# Single replacements in a nanobody against a Pseudomonas DUF1493 family protein

Target, the DUF1493 family protein or a domain of it: MSRFLSSAELHGVLGDLVKDPEMDLNGICVRLQLDLRDLLNQLALAMARFFSEGAWDFHDCDYVMNILFSDIVDLSMHADMPEPAFSIYLAFDAGEYWHRGDTKDECPWEKWTRPDIERILREVGSSAAATAIHQA

Starting nanobody (VHH): EVQLVESGGGLVQPGGSLRLSCAASGFTFSSHTMSWVRQAPGKGLEWIGRIYTEGWLKYNPSLKSLVTISRDNSKNTLYLQMNSLRAEDTATYYCATFEELESGGHKFYWGQGTTVTVSS

Predicted structure:
């Protein structure tokens, strides 16, 4: 059974990940008694929440999601796509560039990332497990 | 049915170059972001890069100097140019894409892969 990371554990993992983007997440999974899918989903949900709340800016959240991408894709080769981790990754990725029809006066992550992140958080928030994750 | 067929793999000497192709069918190619990934024997997946519908490119920083991704929408074909190949580039190379499901999740599609062996 997976468990939810405490705020201290979550910030510790995020700090380590930013300092060593190539670190092996499997070692962290063993230490924290989580499987990789649950770790990826909890890290992604933290990025979505921090961006939505304004605690972290787009660039910091997007950097973490870009780090996680290889592990998300690797899992998808052997099991179902990790969701919501992949949907959150795509939401941040959409904010990295201007799309067809955008003007240079528009902010890509305000136009494309924020609405998708808010939708994803609303969908997860209608679940009892997701509500437990967000209690601080 | 989404189909992705990679080709162009084979045996190449160290320092050599190779161009891989991915023939796509069963979807509107020009409206999909396309990716290259690889898997060395006994190792996990390594993302190489992706090309967006607008032509923007995003590369794995560790591979950026070695590879070039391009697409030809008139031929429904994705390309990977690799230069200065080394033994560590020995892997099976896959092209990939994804689609958003009606449920809000995503499904990832893989080709069968093409094997590149870099050996003297």
């Amino acid at each position: 059974m997976s468990r939810f990371l405490s705020s201290a554990e979550l910030h510790g993992v995020l700090g380590d990940l930013v300092k060593d983007p190539e670190m092996d997440l499997n070692g962290i999974c063993v230490r924290l008694q989580l499987d990789l899918r649950d770790l990826l989903n909890q890290l992604a949900l933290a990025m979505a929440r921090f961006f939505s709340e304004g605690a972290w800016d787009f660039h910091d959240c997007d950097y973490v999601m870009n780090i996680l991408f290889s592990d998300i894709v690797d899992l998808s080769m052997h099991a179902d796509m990790p969701e919501p981790a992949f949907s959150i990754y795509l939401a941040f990725d959409a904010g990295e560039y201007w799309h067809r029809g955008d003007t240079k006066d528009e902010c890509p992550w305000e136009k494309w990332t924020r609405p998708d992140i808010e939708r994803i958080l609303r969908e997860v928030g209608s679940s009892a497990a997701a509500t437990a994750i967000h209690q601080a | 049915e989404v189909q992705l067929v990679e080709s162009g793999g084979g045996l190449v000497q160290p320092g050599g170059s190779l161009r891989l192709s991915c023939a796509a069918s069963g979807f509107t190619f020009s409206s999909h972001t396309m990716s290259w990934v690889r898997q060395a024997p006994g190792k996990g997946l390594e993302w190489i890069g992706r090309i967006y519908t607008e032509g923007w490119l995003k590369y794995n920083p560790s591979l950026k100097s070695l590879v070039t991704i391009s697409r030809d929408n008139s031929k429904n074909t994705l390309y990977l140019q690799m230069n200065s190949l080394r033994a560590e580039d020995t892997a099976t190379y896959y092209c990939a894409t994804f689609e958003e499901l009606e449920s809000g999740g995503h499904k990832f599609y893989w080709g069968q892969g093409t094997t590149v062996t870099v050996s003297s």

The site is largely helical. Target F69, V73 and M77 meet the nanobody's framework, target F86 and L90 meet CDR3, and a more polar patch around target D93, E96 and Y97 faces CDR2. Each chain is numbered sequentially, without an antibody scheme. All structures and effects here are computed predictions, and real binding may differ.

## 1. K to R at position 58

Binder K58, in CDR2, hydrogen-bonds to target N66 and Y89 and forms salt bridges with D93 and E96. When introduced into this binder, arginine is predicted to impair binding severely. The mutant has no reliable binding geometry. Since the charge is retained, the broader guanidinium group may simply fit poorly among lysine's partners.

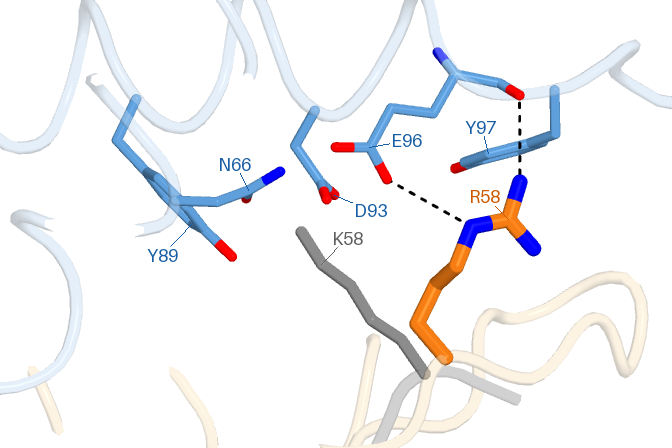
K to R at position 58, with the old side chain gray, the new one orange, and target N66, Y89, D93, E96 and Y97 blue. Here and below, any dashes link polar atoms that lie close in one sampled model; the discussion ignores those that don't recur across predictions.

## 2. F to Y at position 98

Binder F98, in CDR3, rests against target F86 and L90. Tyrosine is predicted to help binding, and the replacement is carried forward. Its ring touches the same hydrophobic residues, so the contacts do not explain what the added hydroxyl contributes.

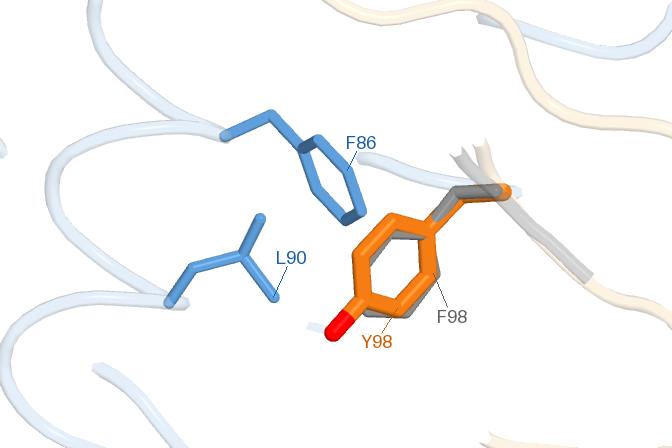
F to Y at position 98, beside target F86 and L90.

## 3. W to R at position 56

Binder W56, in CDR2, lies against target Y97 and hydrogen-bonds to the backbone of target W98. Against the best design so far, the arginine mutant loses on predicted affinity. R56 touches and hydrogen-bonds to target Y97 but lacks the backbone bond. The flat indole probably suits this aromatic edge better than a flexible chain.

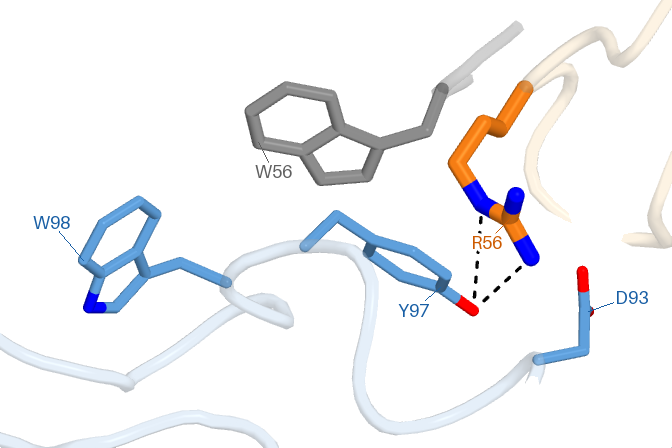
W to R at position 56, near target D93, Y97 and W98.

## 4. K to N at position 58

Binder K58 reaches target N66, Y89, D93 and E96. Relative to the best design so far, asparagine makes the nanobody a far poorer predicted binder. The complex cannot be modelled with confidence. A short, neutral amide cannot form salt bridges and probably falls short of the hydrogen-bond partners.

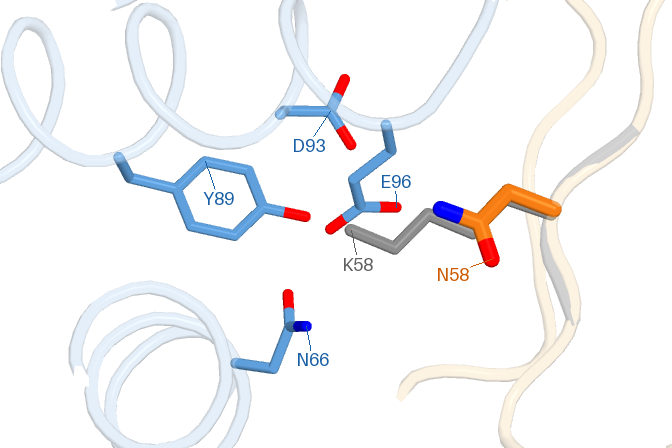
K to N at position 58, overlaid on the earlier design's pose, with target N66, Y89, D93 and E96.

## 5. Y to W at position 52

Binder Y52, in CDR2, hydrogen-bonds to target D93 and sits against both D93 and Y97. In this binder, tryptophan is expected to impair binding greatly. No dependable placement emerges, perhaps because the larger ring system crowds the space between CDR2 and the target.

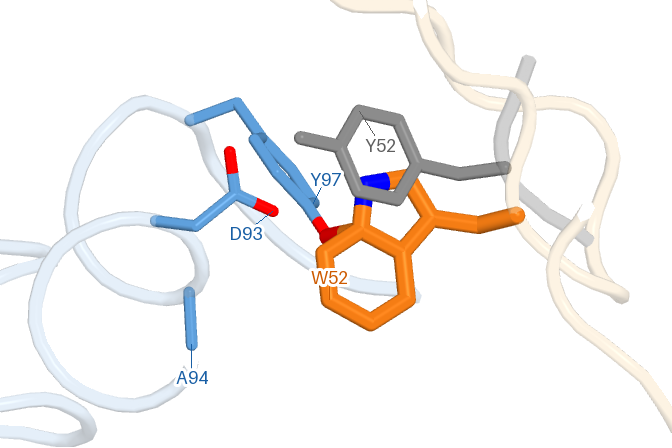
Y to W at position 52, facing target D93, A94 and Y97.

## 6. Y to G at position 52

This replacement removes the side chain that touches target D93 and Y97. It is predicted to hurt binding. G52 makes no lasting contact, and binder R50 trades target Y89 for a salt bridge with E96. Binder E54 gains a hydrogen bond to the target R100 backbone, while binder H106 loses its backbone bond to target E83. The new contacts apparently cannot offset the lost ones, and glycine may also loosen the loop.

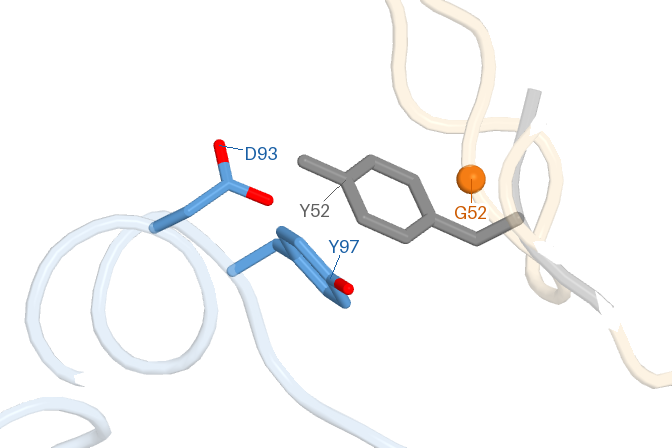
Y to G at position 52, beside target D93 and Y97.

## 7. E to N at position 54

Binder E54, in CDR2, lies against R100 in a target loop. Against the best design so far, the asparagine mutant loses heavily on predicted affinity. Its position on the target is uncertain. A plausible cause is the loss of a negative charge next to the target's arginine.

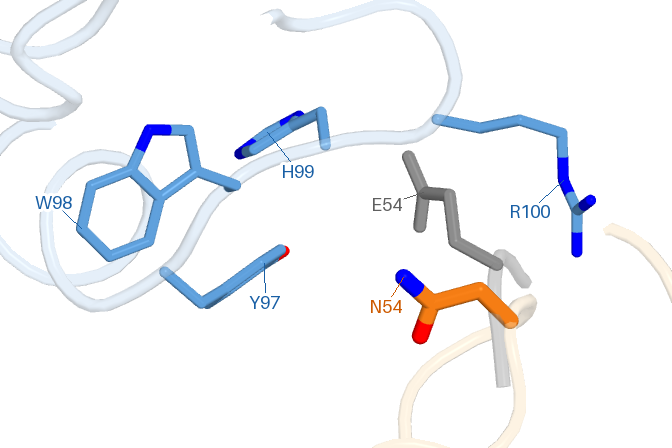
E to N at position 54, with target Y97, W98, H99 and R100.

## 8. E to Y at position 100

Binder E100, in CDR3, has no persistent contact with the target. Tyrosine makes the nanobody a much poorer predicted binder than the best design so far. No convincing complex results, and direct contacts do not explain why. An effect on CDR3 shape or longer-range electrostatics is possible.

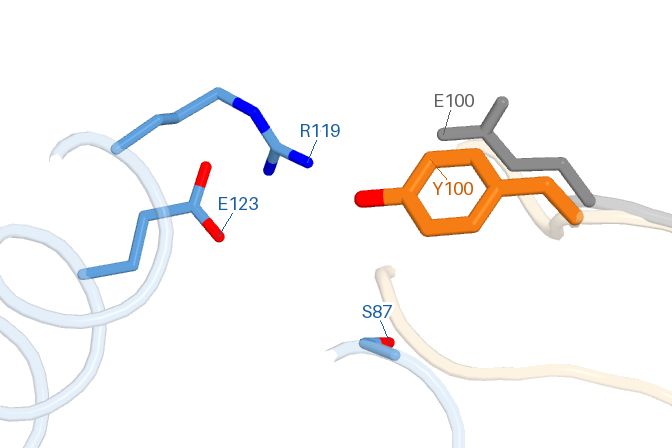
E to Y at position 100, overlaid on the earlier design's pose, with target S87, R119 and E123.

## 9. F to M at position 108

Binder F108, in CDR3, contacts target V73, M81 and F86. When introduced here, methionine improves predicted binding, and it is kept alongside binder Y98. M108 still touches target V73 and M81 but no longer F86. Its flexible, nonpolar chain may settle into this patch more comfortably than a rigid ring.

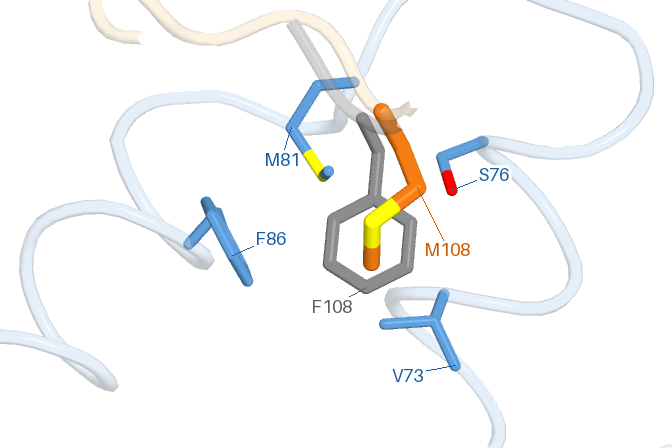
F to M at position 108, among target V73, S76, M81 and F86.

## 10. Y to K at position 52

Here a positive side chain replaces the ring that meets target D93 and Y97. The change is expected to hurt binding. K52 forms a salt bridge with target D93 and still touches Y97. Binder R50 shifts from target Y89 to E96, and binder Y94 loses target M77. Another cation near binder R50 and K58 may cost more than its salt bridge returns.

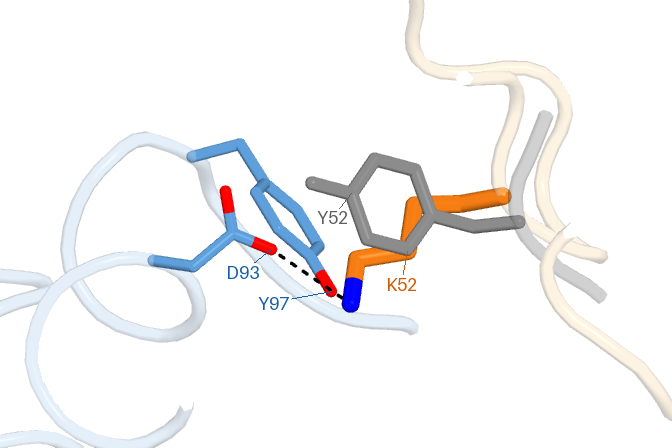
Y to K at position 52, near target D93 and Y97.

## 11. K to H at position 58

Binder K58 hydrogen-bonds to target N66 and Y89 and pairs with D93 and E96. Against the best design so far, the histidine mutant loses by a wide margin on computed affinity. H58 contacts only target E96, with a hydrogen bond in place of the salt bridge. Binder W56 also loses its bond to target W98, although the binder L45 backbone gains one to target S70. Histidine is probably too short and too weakly charged to sustain lysine's network.

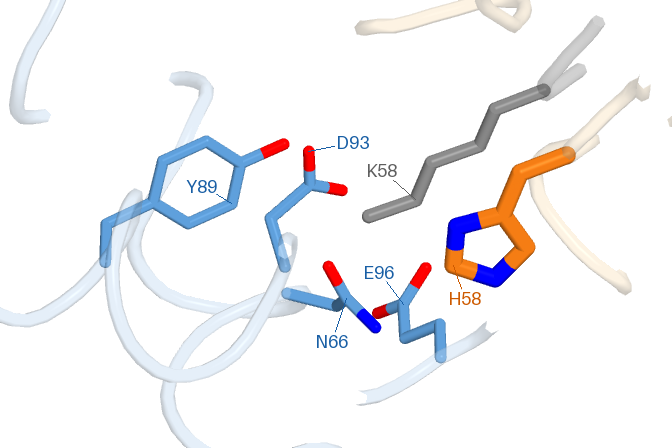
K to H at position 58, facing target N66, Y89, D93 and E96.

## 12. K to L at position 58

The amino group of binder K58 links target N66, Y89, D93 and E96. Relative to the best design so far, leucine yields a far poorer predicted binder. The mutant finds no well-defined orientation. Leucine offers neither charge nor side-chain hydrogen bonds, which likely leaves these polar groups unsatisfied.

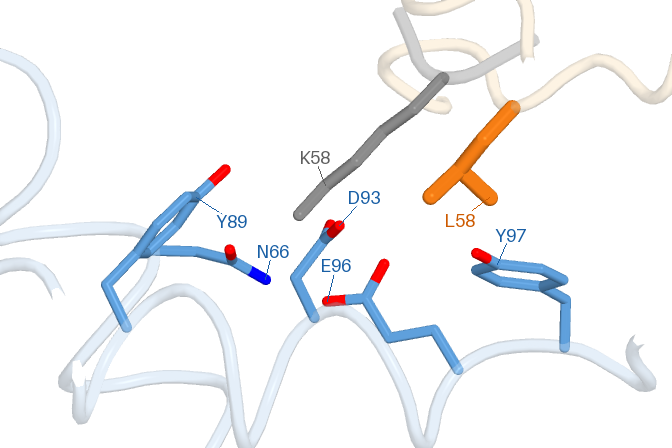
K to L at position 58, with target N66, Y89, D93, E96 and Y97.

## 13. Y to R at position 98

Binder Y98 covers target F86 and L90. When introduced at this position, arginine sharply impairs predicted binding. The modelled complex is too uncertain to assign contacts. Burying a charge against this hydrophobic surface is the likely penalty.

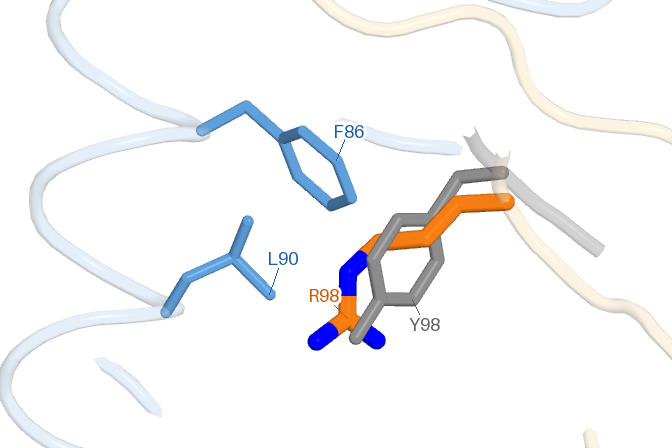
Y to R at position 98, beside target F86 and L90.

## 14. Y to V at position 52

A small, branched side chain replaces binder Y52, which bonds to target D93 and touches Y97. This is predicted to help binding greatly, and the mutant becomes the best design so far. V52 keeps only the contact with target Y97. Binder R50 leaves target Y89 for a salt bridge with E96, and binder E54 gains contact with target H99 and a hydrogen bond to the R100 backbone.

Glycine allows similar shifts yet fares worse, so these alone cannot account for the gain. Valine may make room for its neighbors while still supporting target Y97 and keeping the loop firm.

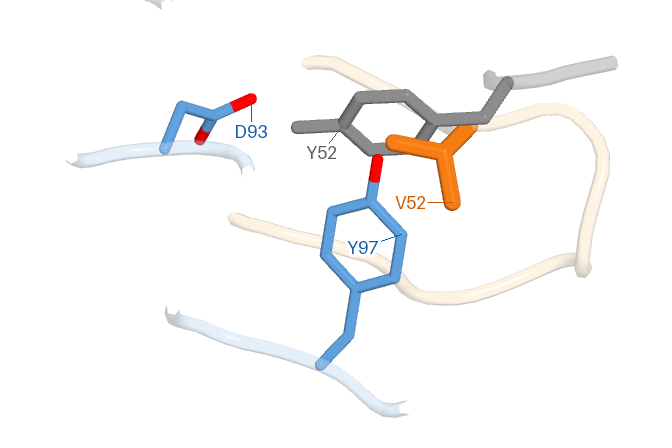
Y to V at position 52, facing target D93 and Y97.

## 15. K to L at position 58, with V52 present

Binder K58 still engages target N66, Y89, D93 and E96. Against the best design so far, the leucine mutant loses on predicted affinity. L58 only grazes target N66, D93 and E96, and binder E46 comes close to the like-charged target E22. The loss is milder than in mutant 12, possibly because binder R50 now pairs with both target D93 and E96.

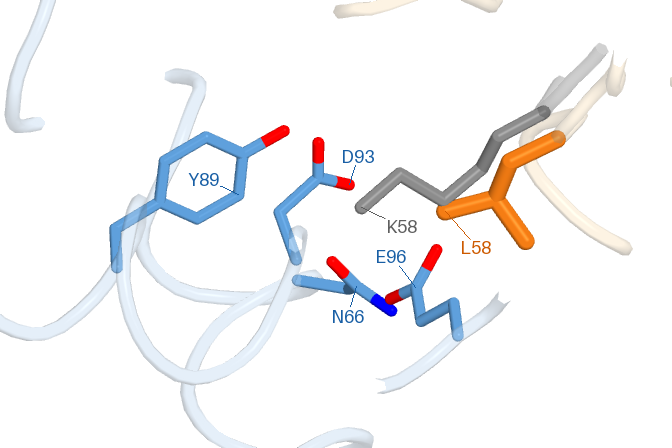
K to L at position 58, near target N66, Y89, D93 and E96.

## 16. Y to G at position 98

The ring of binder Y98 lies on target F86 and L90. Relative to the best design so far, glycine gives a poorer predicted binder. G98 has no stable contact, and binder H106 loses its backbone hydrogen bond to target E83. Uncovering the hydrophobic patch appears costly, though less so than placing arginine on it.

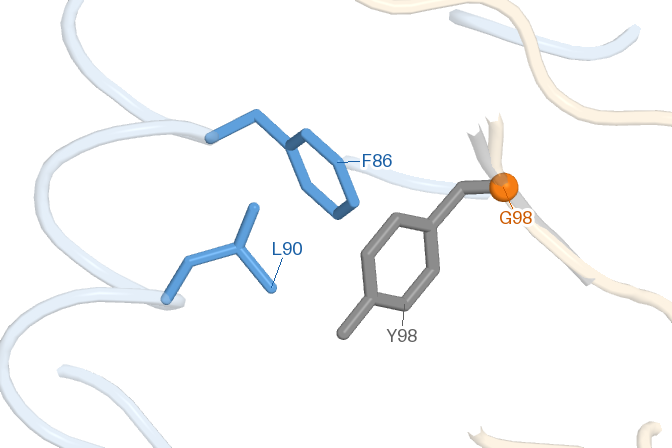
Y to G at position 98, with target F86 and L90.

## 17. G to N at position 105

Binder G105, in CDR3, only brushes target E83. When introduced into this binder, asparagine has essentially no effect on predicted binding, and glycine is retained. N105 rests against target E83, but this probably peripheral contact seems to add little.

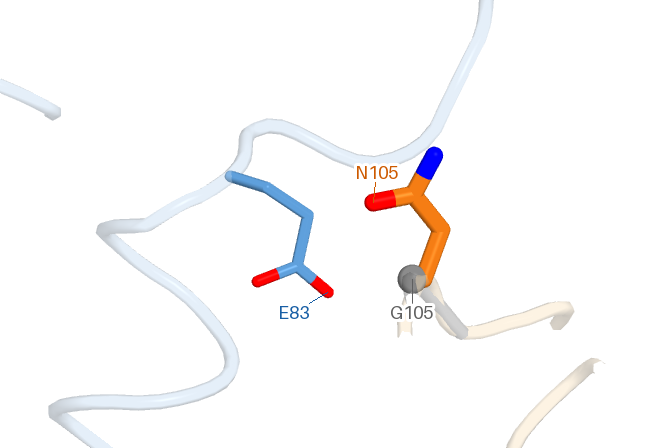
G to N at position 105, beside target E83.

## 18. R to Y at position 50

Binder R50, in CDR2, forms salt bridges with target D93 and E96. Tyrosine is predicted to hurt binding. Y50 touches target F69 and D93 and hydrogen-bonds to Y89 and D93, while binder E54 loses its hold on target H99 and R100. The neutral contacts apparently do not make up for the lost charge pairing and loop contacts.

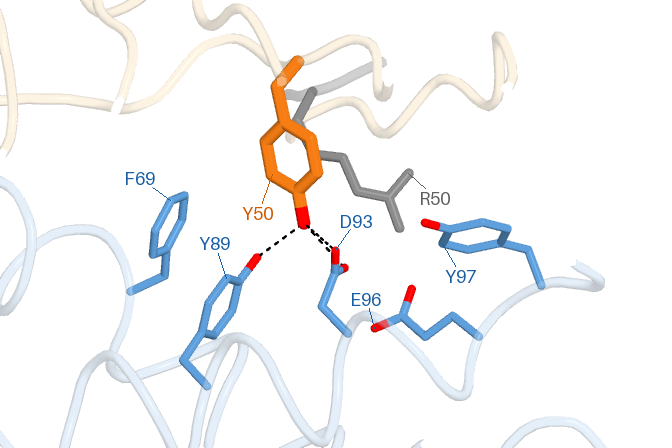
R to Y at position 50, among target F69, Y89, D93, E96 and Y97.

## The best design and what the target favors

Mutant 14 ranks highest, with predicted binding far better than that of the starting design. It carries Y to V at position 52, F to Y at position 98 and F to M at position 108.

Its sequence: EVQLVESGGGLVQPGGSLRLSCAASGFTFSSHTMSWVRQAPGKGLEWIGRIVTEGWLKYNPSLKSLVTISRDNSKNTLYLQMNSLRAEDTATYYCATYEELESGGHKMYWGQGTTVTVSS

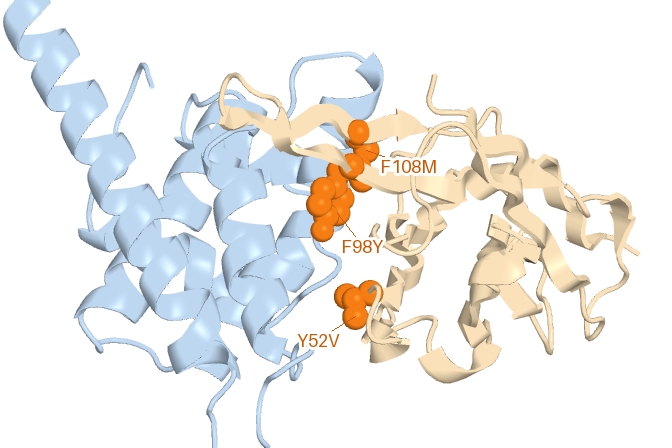
The whole complex, with the target pale blue, the binder pale orange and the side chains that differ from the start as orange spheres.

At the acidic patch formed by target D93 and E96, the predictions favor long, positive side chains at binder positions 50 and 58. Position 58 prefers lysine, which also reaches target N66 and Y89, over every alternative tried, including arginine. Nearby, they favor a compact, nonpolar V52 and an aromatic W56 against target Y97, with an acidic E54 beside target R100.

On the hydrophobic surface, the predictions favor an aromatic residue at binder position 98, preferably tyrosine, over target F86 and L90, and a flexible methionine at 108 against target V73 and M81. Binder H106 and framework residues L45, W47, Y94 and W110 also cover this side of the site, although no mutant tests them.

The predictions argue against removing the charges at binder positions 50, 54 and 58, placing arginine at 56 or 98, or cutting 52 or 98 back to glycine. They also disfavor a bulky ring or lysine at 52, and tyrosine in place of binder E100, even though that glutamate makes no steady contact with the target.